Designing a helical minibinder against ribosome-associated protein Y

The target was ribosome-associated protein Y from Gallaecimonas, possibly a single domain of it.

Target sequence: MRIDITSRTQPVTAALEAQIHKQLGKLERFDVPFINPKLIIDRDGMAVVMEATIGLPNGDLVAKARDMDGYAALGALTQKLQRQLKTYLHKPNAHRSARTTRAQALIPASDAA

Its site included a stretch from Ser7 to Leu16, running from a strand through a loop into a helix. Beside it lay Arg43, Gly45, Met46 and Val48, and a segment from Asp67 to Ala72 that also passed from strand to helix. All structures and outcomes here were computed, and none was checked by experiment.

Starting binder sequence: NLSKKERKRLEKALRLQLKANKVLIKRYKDSKGKASKKERKKMLKSIKSGIQFAADFAKELQQ

Predicted structure:
Amino acid sequence: MRIDITSRTQPVTAALEAQIHKQLGKLERFDVPFINPKLIIDRDGMAVVMEATIGLPNGDLVAKARDMDGYAALGALTQKLQRQLKTYLHKPNAHRSARTTRAQALIPASDAA
Amino acid sequence: NLSKKERKRLEKALRLQLKANKVLIKRYKDSKGKASKKERKKMLKSIKSGIQFAADFAKELQQ
């Protein structure tokens, strides 16, 4: 996923940038075009704060997470974005079942719809 | 190549993360006898991850 990463006060190491692409790249396995994905990284005292905005054809994904461990903040952010994406995709549309794709990536274990 | 400003920003970020890691460790120690084993395992994982986050800043400073 091509994502615009903006760091306000917190430097972005090569390791953090790699983890951002790895974690948010998991969202690409859902067959949805992402429009102008953006991540803002900041620090509020001892906490790392992350905010993501990802455009969708008929909506957007907006999530914020904070943690004193920056990798934990990224993980929590990714989980929030994935939950919002599943909600967006939860439409009566049979050809959009993410469960039918061959698994080599993290696929949601349940498609209870 | 790090500029002097970039190096100072990385040094500050490392110091702040080490302070955050100390808070995480203190919370873990203070939770003994109060939090479940499962909760304390999550705290320990967060400490390990926070240490790695700090180590990544230190790695950038050595380049």

The 63-residue binder met this site with two helices. The first lay against the target's Pro11, Arg43, Met46 and Met68, and the second reached from the target's Asp69 past Tyr71 to Thr13. Each variant was made from the incumbent, the best design so far, and compared with it. Replacements always refer to the binder.

Ala20Arg was predicted to destabilize the complex greatly. Ala20, on the first helix, had rested against the target's Met46 and Met68. Arginine kept those contacts and added a hydrogen bond to the Met46 backbone, but the binder's Gln17 lost its hydrogen bond to target Arg43, its Val23 left Met46, and its Phe53 left target Val48. The long side chain probably cost more in surrounding fit than its new bond repaid.

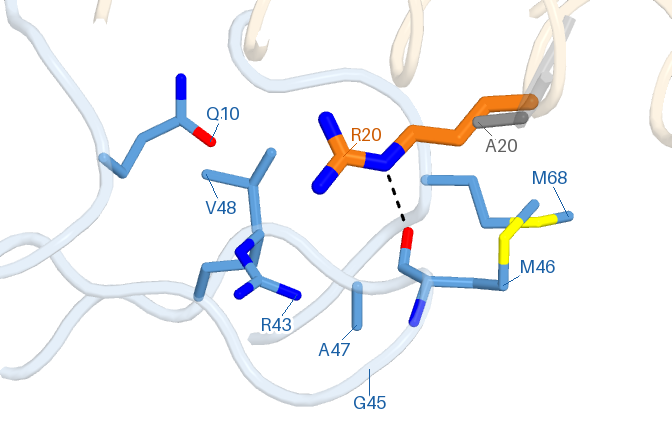
Ala20Arg near target Arg43, Met46 and Met68, with the old side chain gray, the new one orange and target residues blue. Here and below, any dashes link polar atoms that lie close in one sampled model; some don't hold up in repeat predictions, and the text doesn't count them.

Ala13Leu was expected to hurt. The first-helix alanine had sat against the target's Pro11, whereas leucine leaned on target Gln10 and Arg43. The binder's Phe57 also lost Pro11, and its Arg9 lost a hydrogen bond to the backbone of target Arg8. A small residue here seemed to let the target loop approach closely.

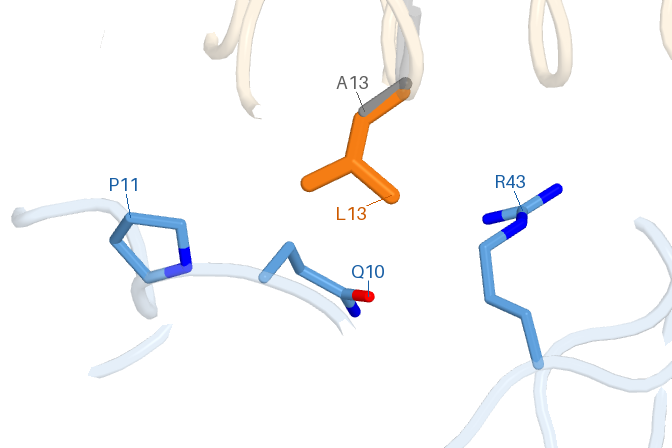
Ala13Leu beside target Gln10, Pro11 and Arg43.

Phe57Tyr gave a large predicted loss. On the second helix, Phe57 had covered the target's Gln10, Pro11 and Thr13. Tyrosine adds only a hydroxyl, yet this variant could not be placed reliably on the target, so there were no new contacts to explain the result.

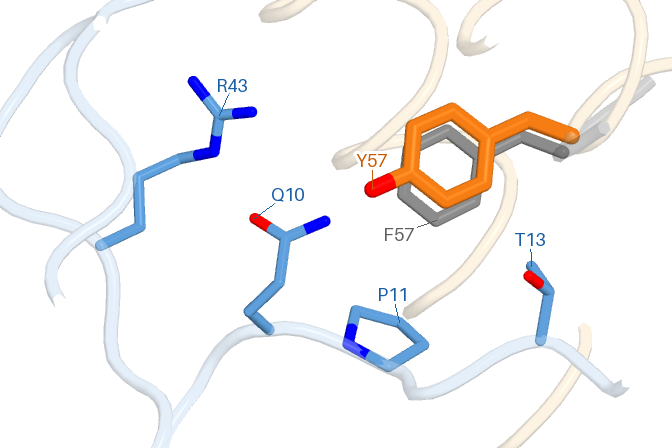
Phe57Tyr overlaid on the incumbent's pose, near target Gln10, Pro11 and Thr13.

Leu24Ala was predicted to impair binding severely. Leu24, on the first helix, had pressed against the target's Met68, and with alanine no dependable arrangement emerged. A methyl group was presumably too short to maintain that hydrophobic contact.

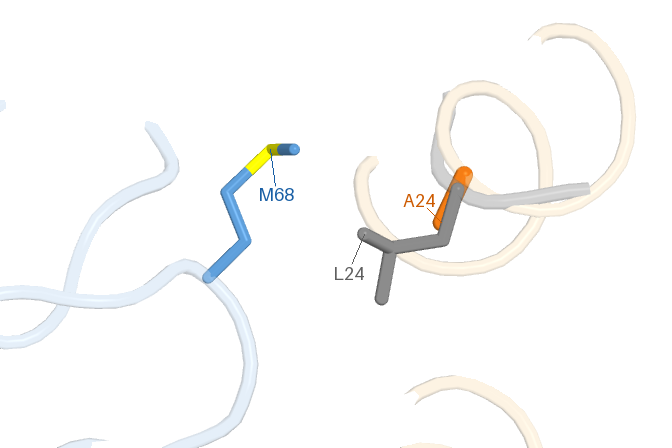
Leu24Ala overlaid on the incumbent's pose, beside target Met68.

Phe53Val was also expected to hurt badly. The second-helix ring had nestled among the target's Leu16, Val48, Gly70 and Tyr71, a largely nonpolar patch suited to a broad, flat side chain. With valine the binder docked differently, and this position met target Arg2 instead. Valine was probably unable to fill the space the ring had left.

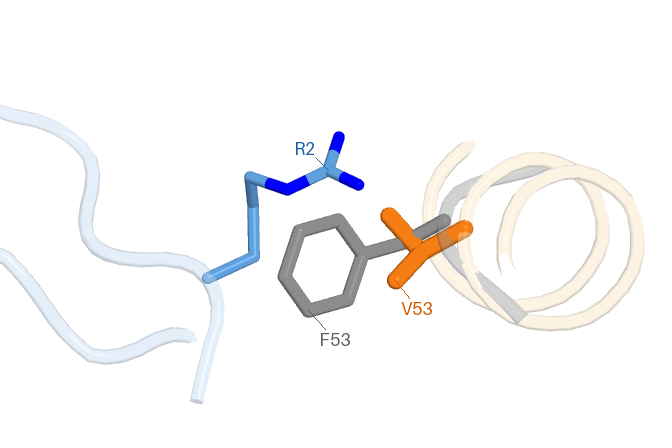
Phe53Val near target Arg2, with the old binder overlaid on the new pose.

Arg27Met brought a large predicted loss. Arg27, on the first helix, had only grazed the target's Met68, but the methionine variant had no reliable placement. So faint a contact did not explain so large an effect.

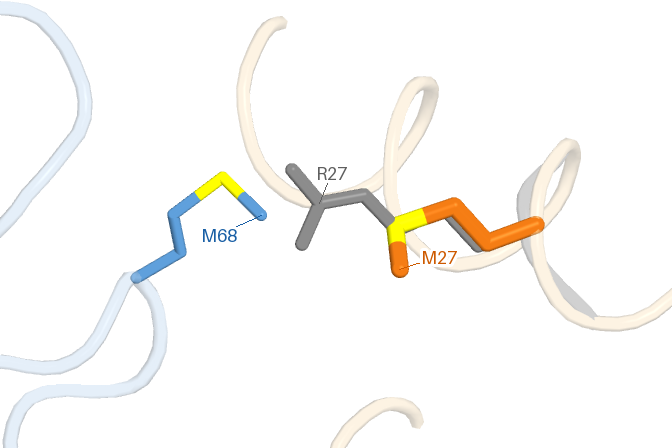
Arg27Met overlaid on the incumbent's pose, beside target Met68.

Together, Arg27Lys, Ser46Lys and Phe53Met were predicted to destabilize the complex greatly. Arg27 had brushed the target's Met68, Ser46 on the second helix had brushed its Asp67 and Asp69, and Phe53 had occupied its nonpolar patch. None of the new side chains held a steady contact. The binder shifted, its Ala20 left Met68, and its Arg9 and Glu60 lost hydrogen bonds to the target backbone. Removal of the ring was a plausible cause, though the replacements could not be separated here.

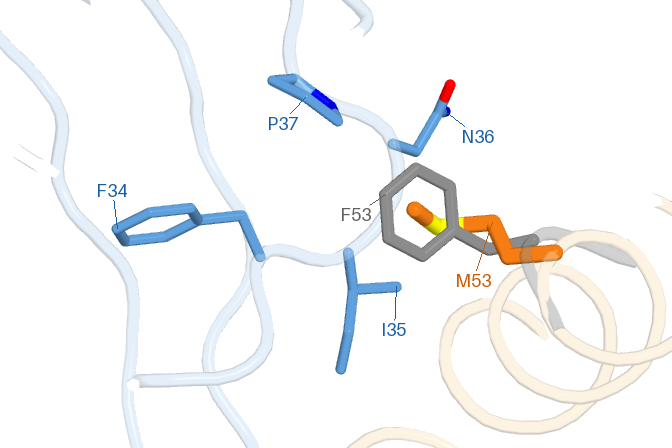
Phe53Met near target Phe34, Ile35, Asn36 and Pro37, with the old binder overlaid on the new pose.

Phe57Asp was predicted to impair binding sharply. Aspartate gave up the ring's contacts with the target's Gln10, Pro11 and Thr13, and formed a salt bridge with target Arg2 in a different binding arrangement. A short, charged group was probably a poor cover for the proline.

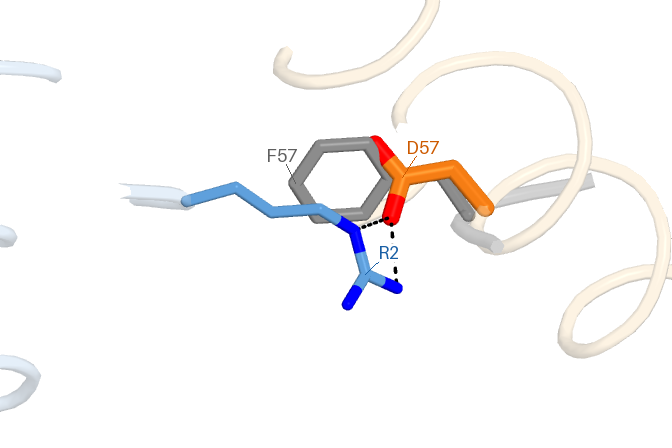
Phe57Asp near target Arg2, with the old binder overlaid on the new pose.

The combination of Leu16Tyr, Ala20Ile and Val23Phe was expected to hurt considerably. On the first helix, the binder's Leu16 had lain along target Arg43, while Ala20 and Val23 had met target Met46 and Met68. Tyrosine scarcely reached Arg43, and the other new residues made no lasting contact. The binder's Arg9 and Gln17 lost hydrogen bonds to the target backbone, and its Phe53 lost target Val48. The combined bulk may have kept the helix from seating.

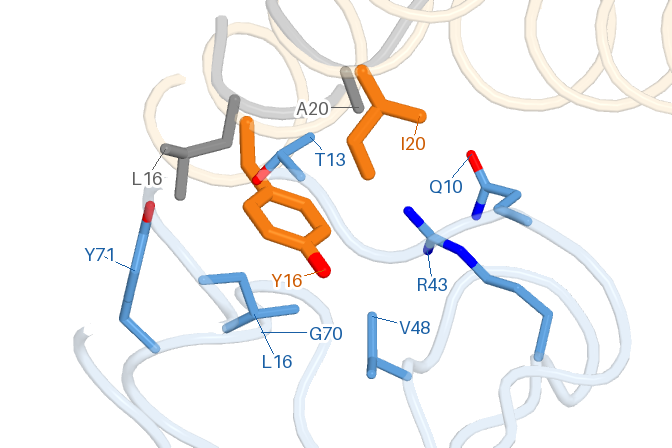
Leu16Tyr and Ala20Ile near target Gln10, Arg43, Val48 and Tyr71, with the old binder overlaid on the new pose.

Arg27Tyr, Ser49Gln and Glu60Asp together gave a large predicted loss. Besides Arg27's light touch on target Met68, they altered polar anchors on the second helix. Ser49 had hydrogen-bonded to target Asp69, and Glu60 had lain on target Thr13 while bonding to the backbone of target Ala14. Changing side-chain length could spoil such bonds, but without a trustworthy pose no single replacement could be blamed.

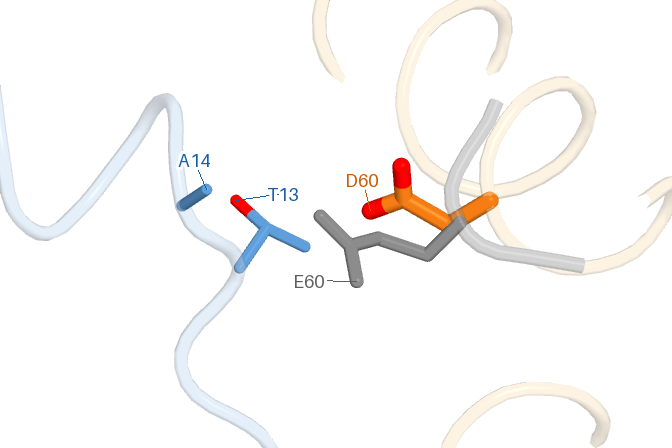
Glu60Asp overlaid on the incumbent's pose, near target Thr13 and Ala14.

Leu10Val, Ser46Val and Phe53Leu were jointly predicted to impair binding severely. Leu10, on the first helix, had touched the target's Pro11, Ser46 had skimmed its Asp67 and Asp69, and Phe53 had filled the patch by its Val48. The variant found no convincing placement. Loss of the ring was again a suspect, although shortening the Pro11 contact or putting a nonpolar group near the aspartates could have contributed.

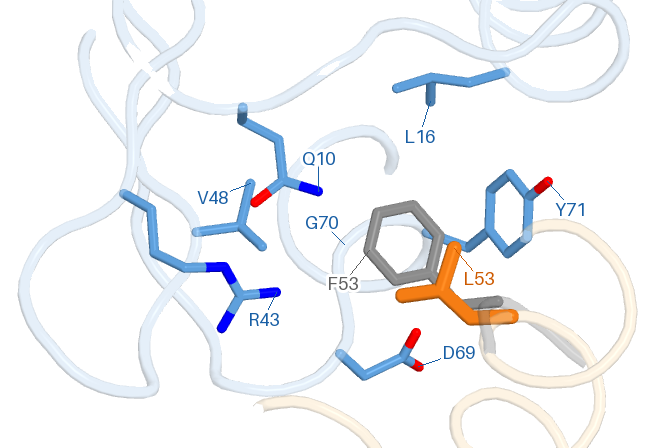
Phe53Leu overlaid on the incumbent's pose, near target Leu16, Val48, Gly70 and Tyr71.

Ile47Val was expected to help, and this variant became the incumbent. Neither side chain at this second-helix position made steady contact with the target, so the contacts offered no explanation. A subtle change in the binder's own packing was one possibility.

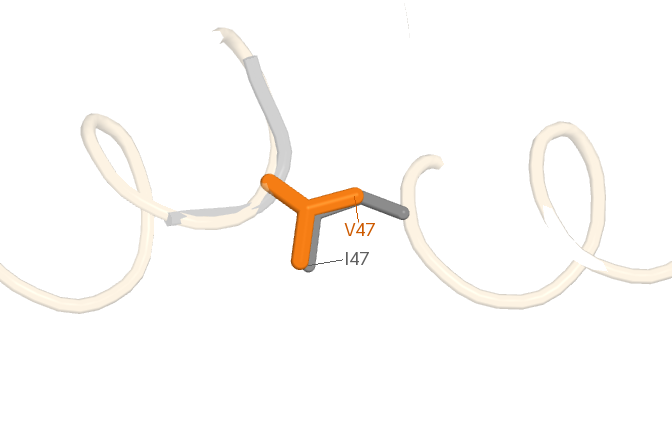
Ile47Val, with no target residue close enough to be drawn.

Gly50Ser was predicted to stabilize the complex and was carried forward alongside Val47. Gly50, on the second helix, had made a backbone hydrogen bond to the target's Asp69, whereas serine packed against that residue. The binder's Phe53 gave up a contact with target Gln10. Serine may have added a little contact surface while steadying the helix, since glycine is a poor helix former.

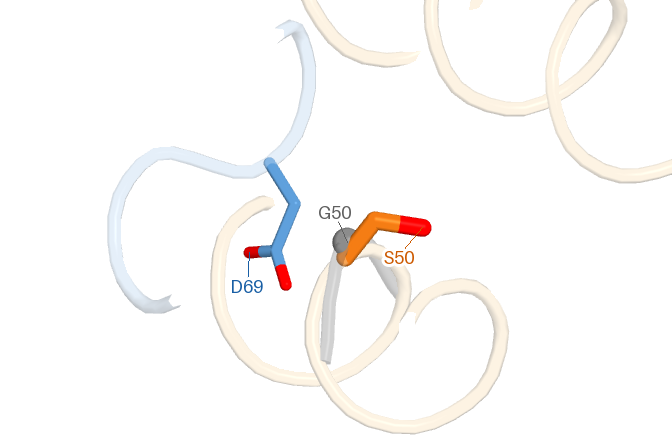
Gly50Ser beside target Asp69.

Phe53Ile was expected to hurt greatly. Isoleucine left the patch formed by the target's Leu16, Val48, Gly70 and Tyr71 and met target Arg2 as the binder shifted. The binder's Leu10, Gln17 and Ala20 lost their holds on target Pro11, the Met68 backbone and Met46, respectively. Hydrophobicity without the ring's size and shape seemed insufficient.

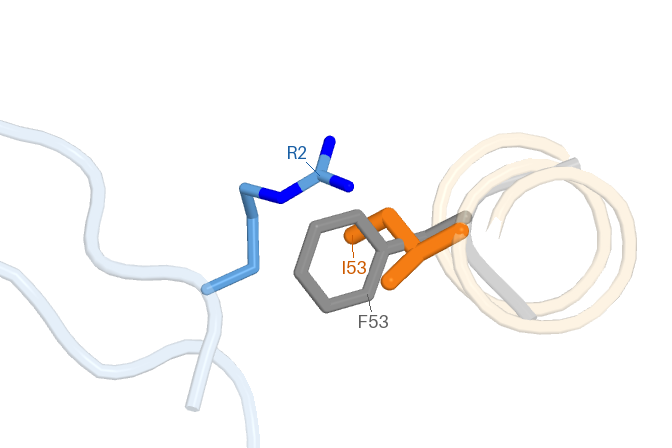
Phe53Ile near target Arg2, with the old binder overlaid on the new pose.

Ser46Lys, Lys48Glu and Phe57Tyr together were predicted to improve binding, and all three entered the incumbent. Where Ser46 had only skimmed the target's aspartates, lysine formed a salt bridge with Asp67. Position 48, also on the second helix, had no steady contact before or after. Tyr57 kept the ring's packing on target Pro11 and Thr13 and added hydrogen bonds to target Gln10 and the Pro11 backbone. The binder's Arg9 gained a hydrogen bond to target Ser7, while its Asp56 lost contact with Thr13.

The new polar contacts were plausible sources of the predicted gain, but none was isolated. Phe57Tyr alone had been a large predicted loss in the starting design, so its effect apparently depended on the rest of the binder.

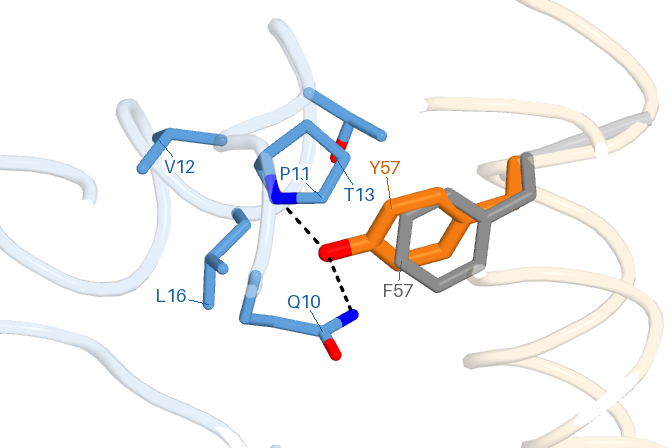
Phe57Tyr beside target Gln10, Pro11 and Thr13.

Lys46Ser, Ser50Gly and Tyr57Asp in combination were predicted to destabilize the complex greatly. The salt bridge to target Asp67, the packing on Asp69 and the ring's contacts with Gln10, Pro11 and Thr13 all disappeared. The binder settled differently, with Ser46 bonding to target Asn36 through a backbone hydrogen bond, Gly50 just reaching Asn36, and Asp57 pairing with target Arg2. This echoed Phe57Asp, though the two reversions may also have mattered.

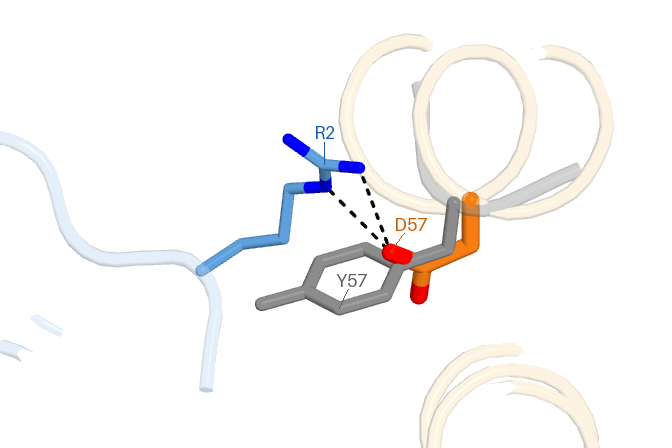
Tyr57Asp near target Arg2, with the old binder overlaid on the new pose.

Phe53Met, this time alone, gave a large predicted loss. Methionine abandoned the patch around the target's Val48 and Tyr71 and, in another docking arrangement, lay against target Phe34, Ile35 and Pro37. A flexible nonpolar chain seemed no better a substitute for the rigid ring than the branched ones had been.

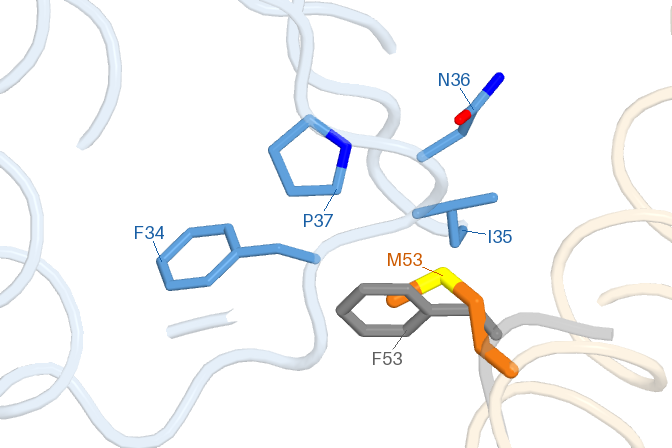
Phe53Met near target Phe34, Ile35 and Pro37, with the old binder overlaid on the new pose.

Arg27Tyr by itself was predicted to impair binding severely. As with methionine, exchanging an arginine that merely grazed target Met68 left the binder without a reliable placement. The contacts again gave no reason, and any role in charge balance or the binder's fold remained conjecture.

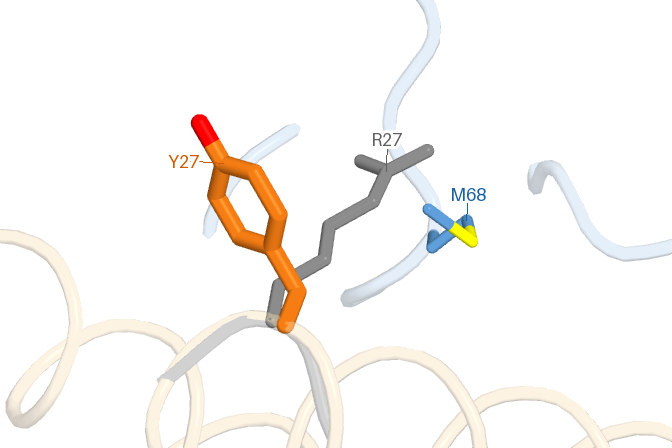
Arg27Tyr overlaid on the incumbent's pose, beside target Met68.

Leu16Lys was predicted to leave binding about the same, and the incumbent stayed. Lysine lay along the target's Arg43 as leucine had. Its hydrocarbon stem could probably supply similar packing while keeping its charged tip in solvent.

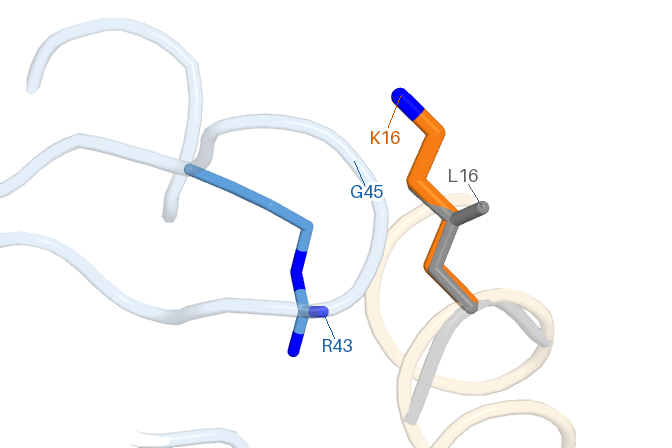
Leu16Lys beside target Arg43 and Gly45.

The best design overall carried Ser46Lys, Ile47Val, Lys48Glu, Gly50Ser and Phe57Tyr, all on the second helix. It represented a large predicted gain over the start, and its interface was modelled with confidence.

Final binder sequence: NLSKKERKRLEKALRLQLKANKVLIKRYKDSKGKASKKERKKMLKKVESSIQFAADYAKELQQ

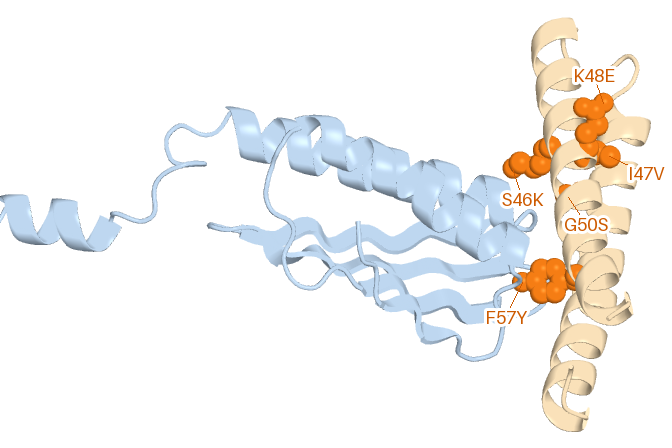
The whole final complex, with the target pale blue, the binder pale orange and side chains that differ from the start as orange spheres.

For this target, the predictions favored phenylalanine at binder position 53, set among the target's Leu16, Val48, Gly70 and Tyr71, and an aromatic ring at 57 over the target's Pro11 and Thr13, with tyrosine favored only in the later sequence context. On the first helix they favored small residues at 13 and 20, leucine at 24 against target Met68, and arginine at 27, for reasons that remained unclear. Binder position 16 accepted leucine or lysine.

Around this core, the favored design placed Lys46 opposite target Asp67, Ser49 and Ser50 at target Asp69, and Val47 away from the interface. It retained hydrogen bonds from binder Arg9 to the target's Arg8 backbone, Gln17 to its Arg43 and Met68 backbone, and Asp56 to its Tyr71. The predictions argued against extra bulk at 13 or 20, shortening Leu24, aspartate at 57, and any of the aliphatic substitutes tried for Phe53.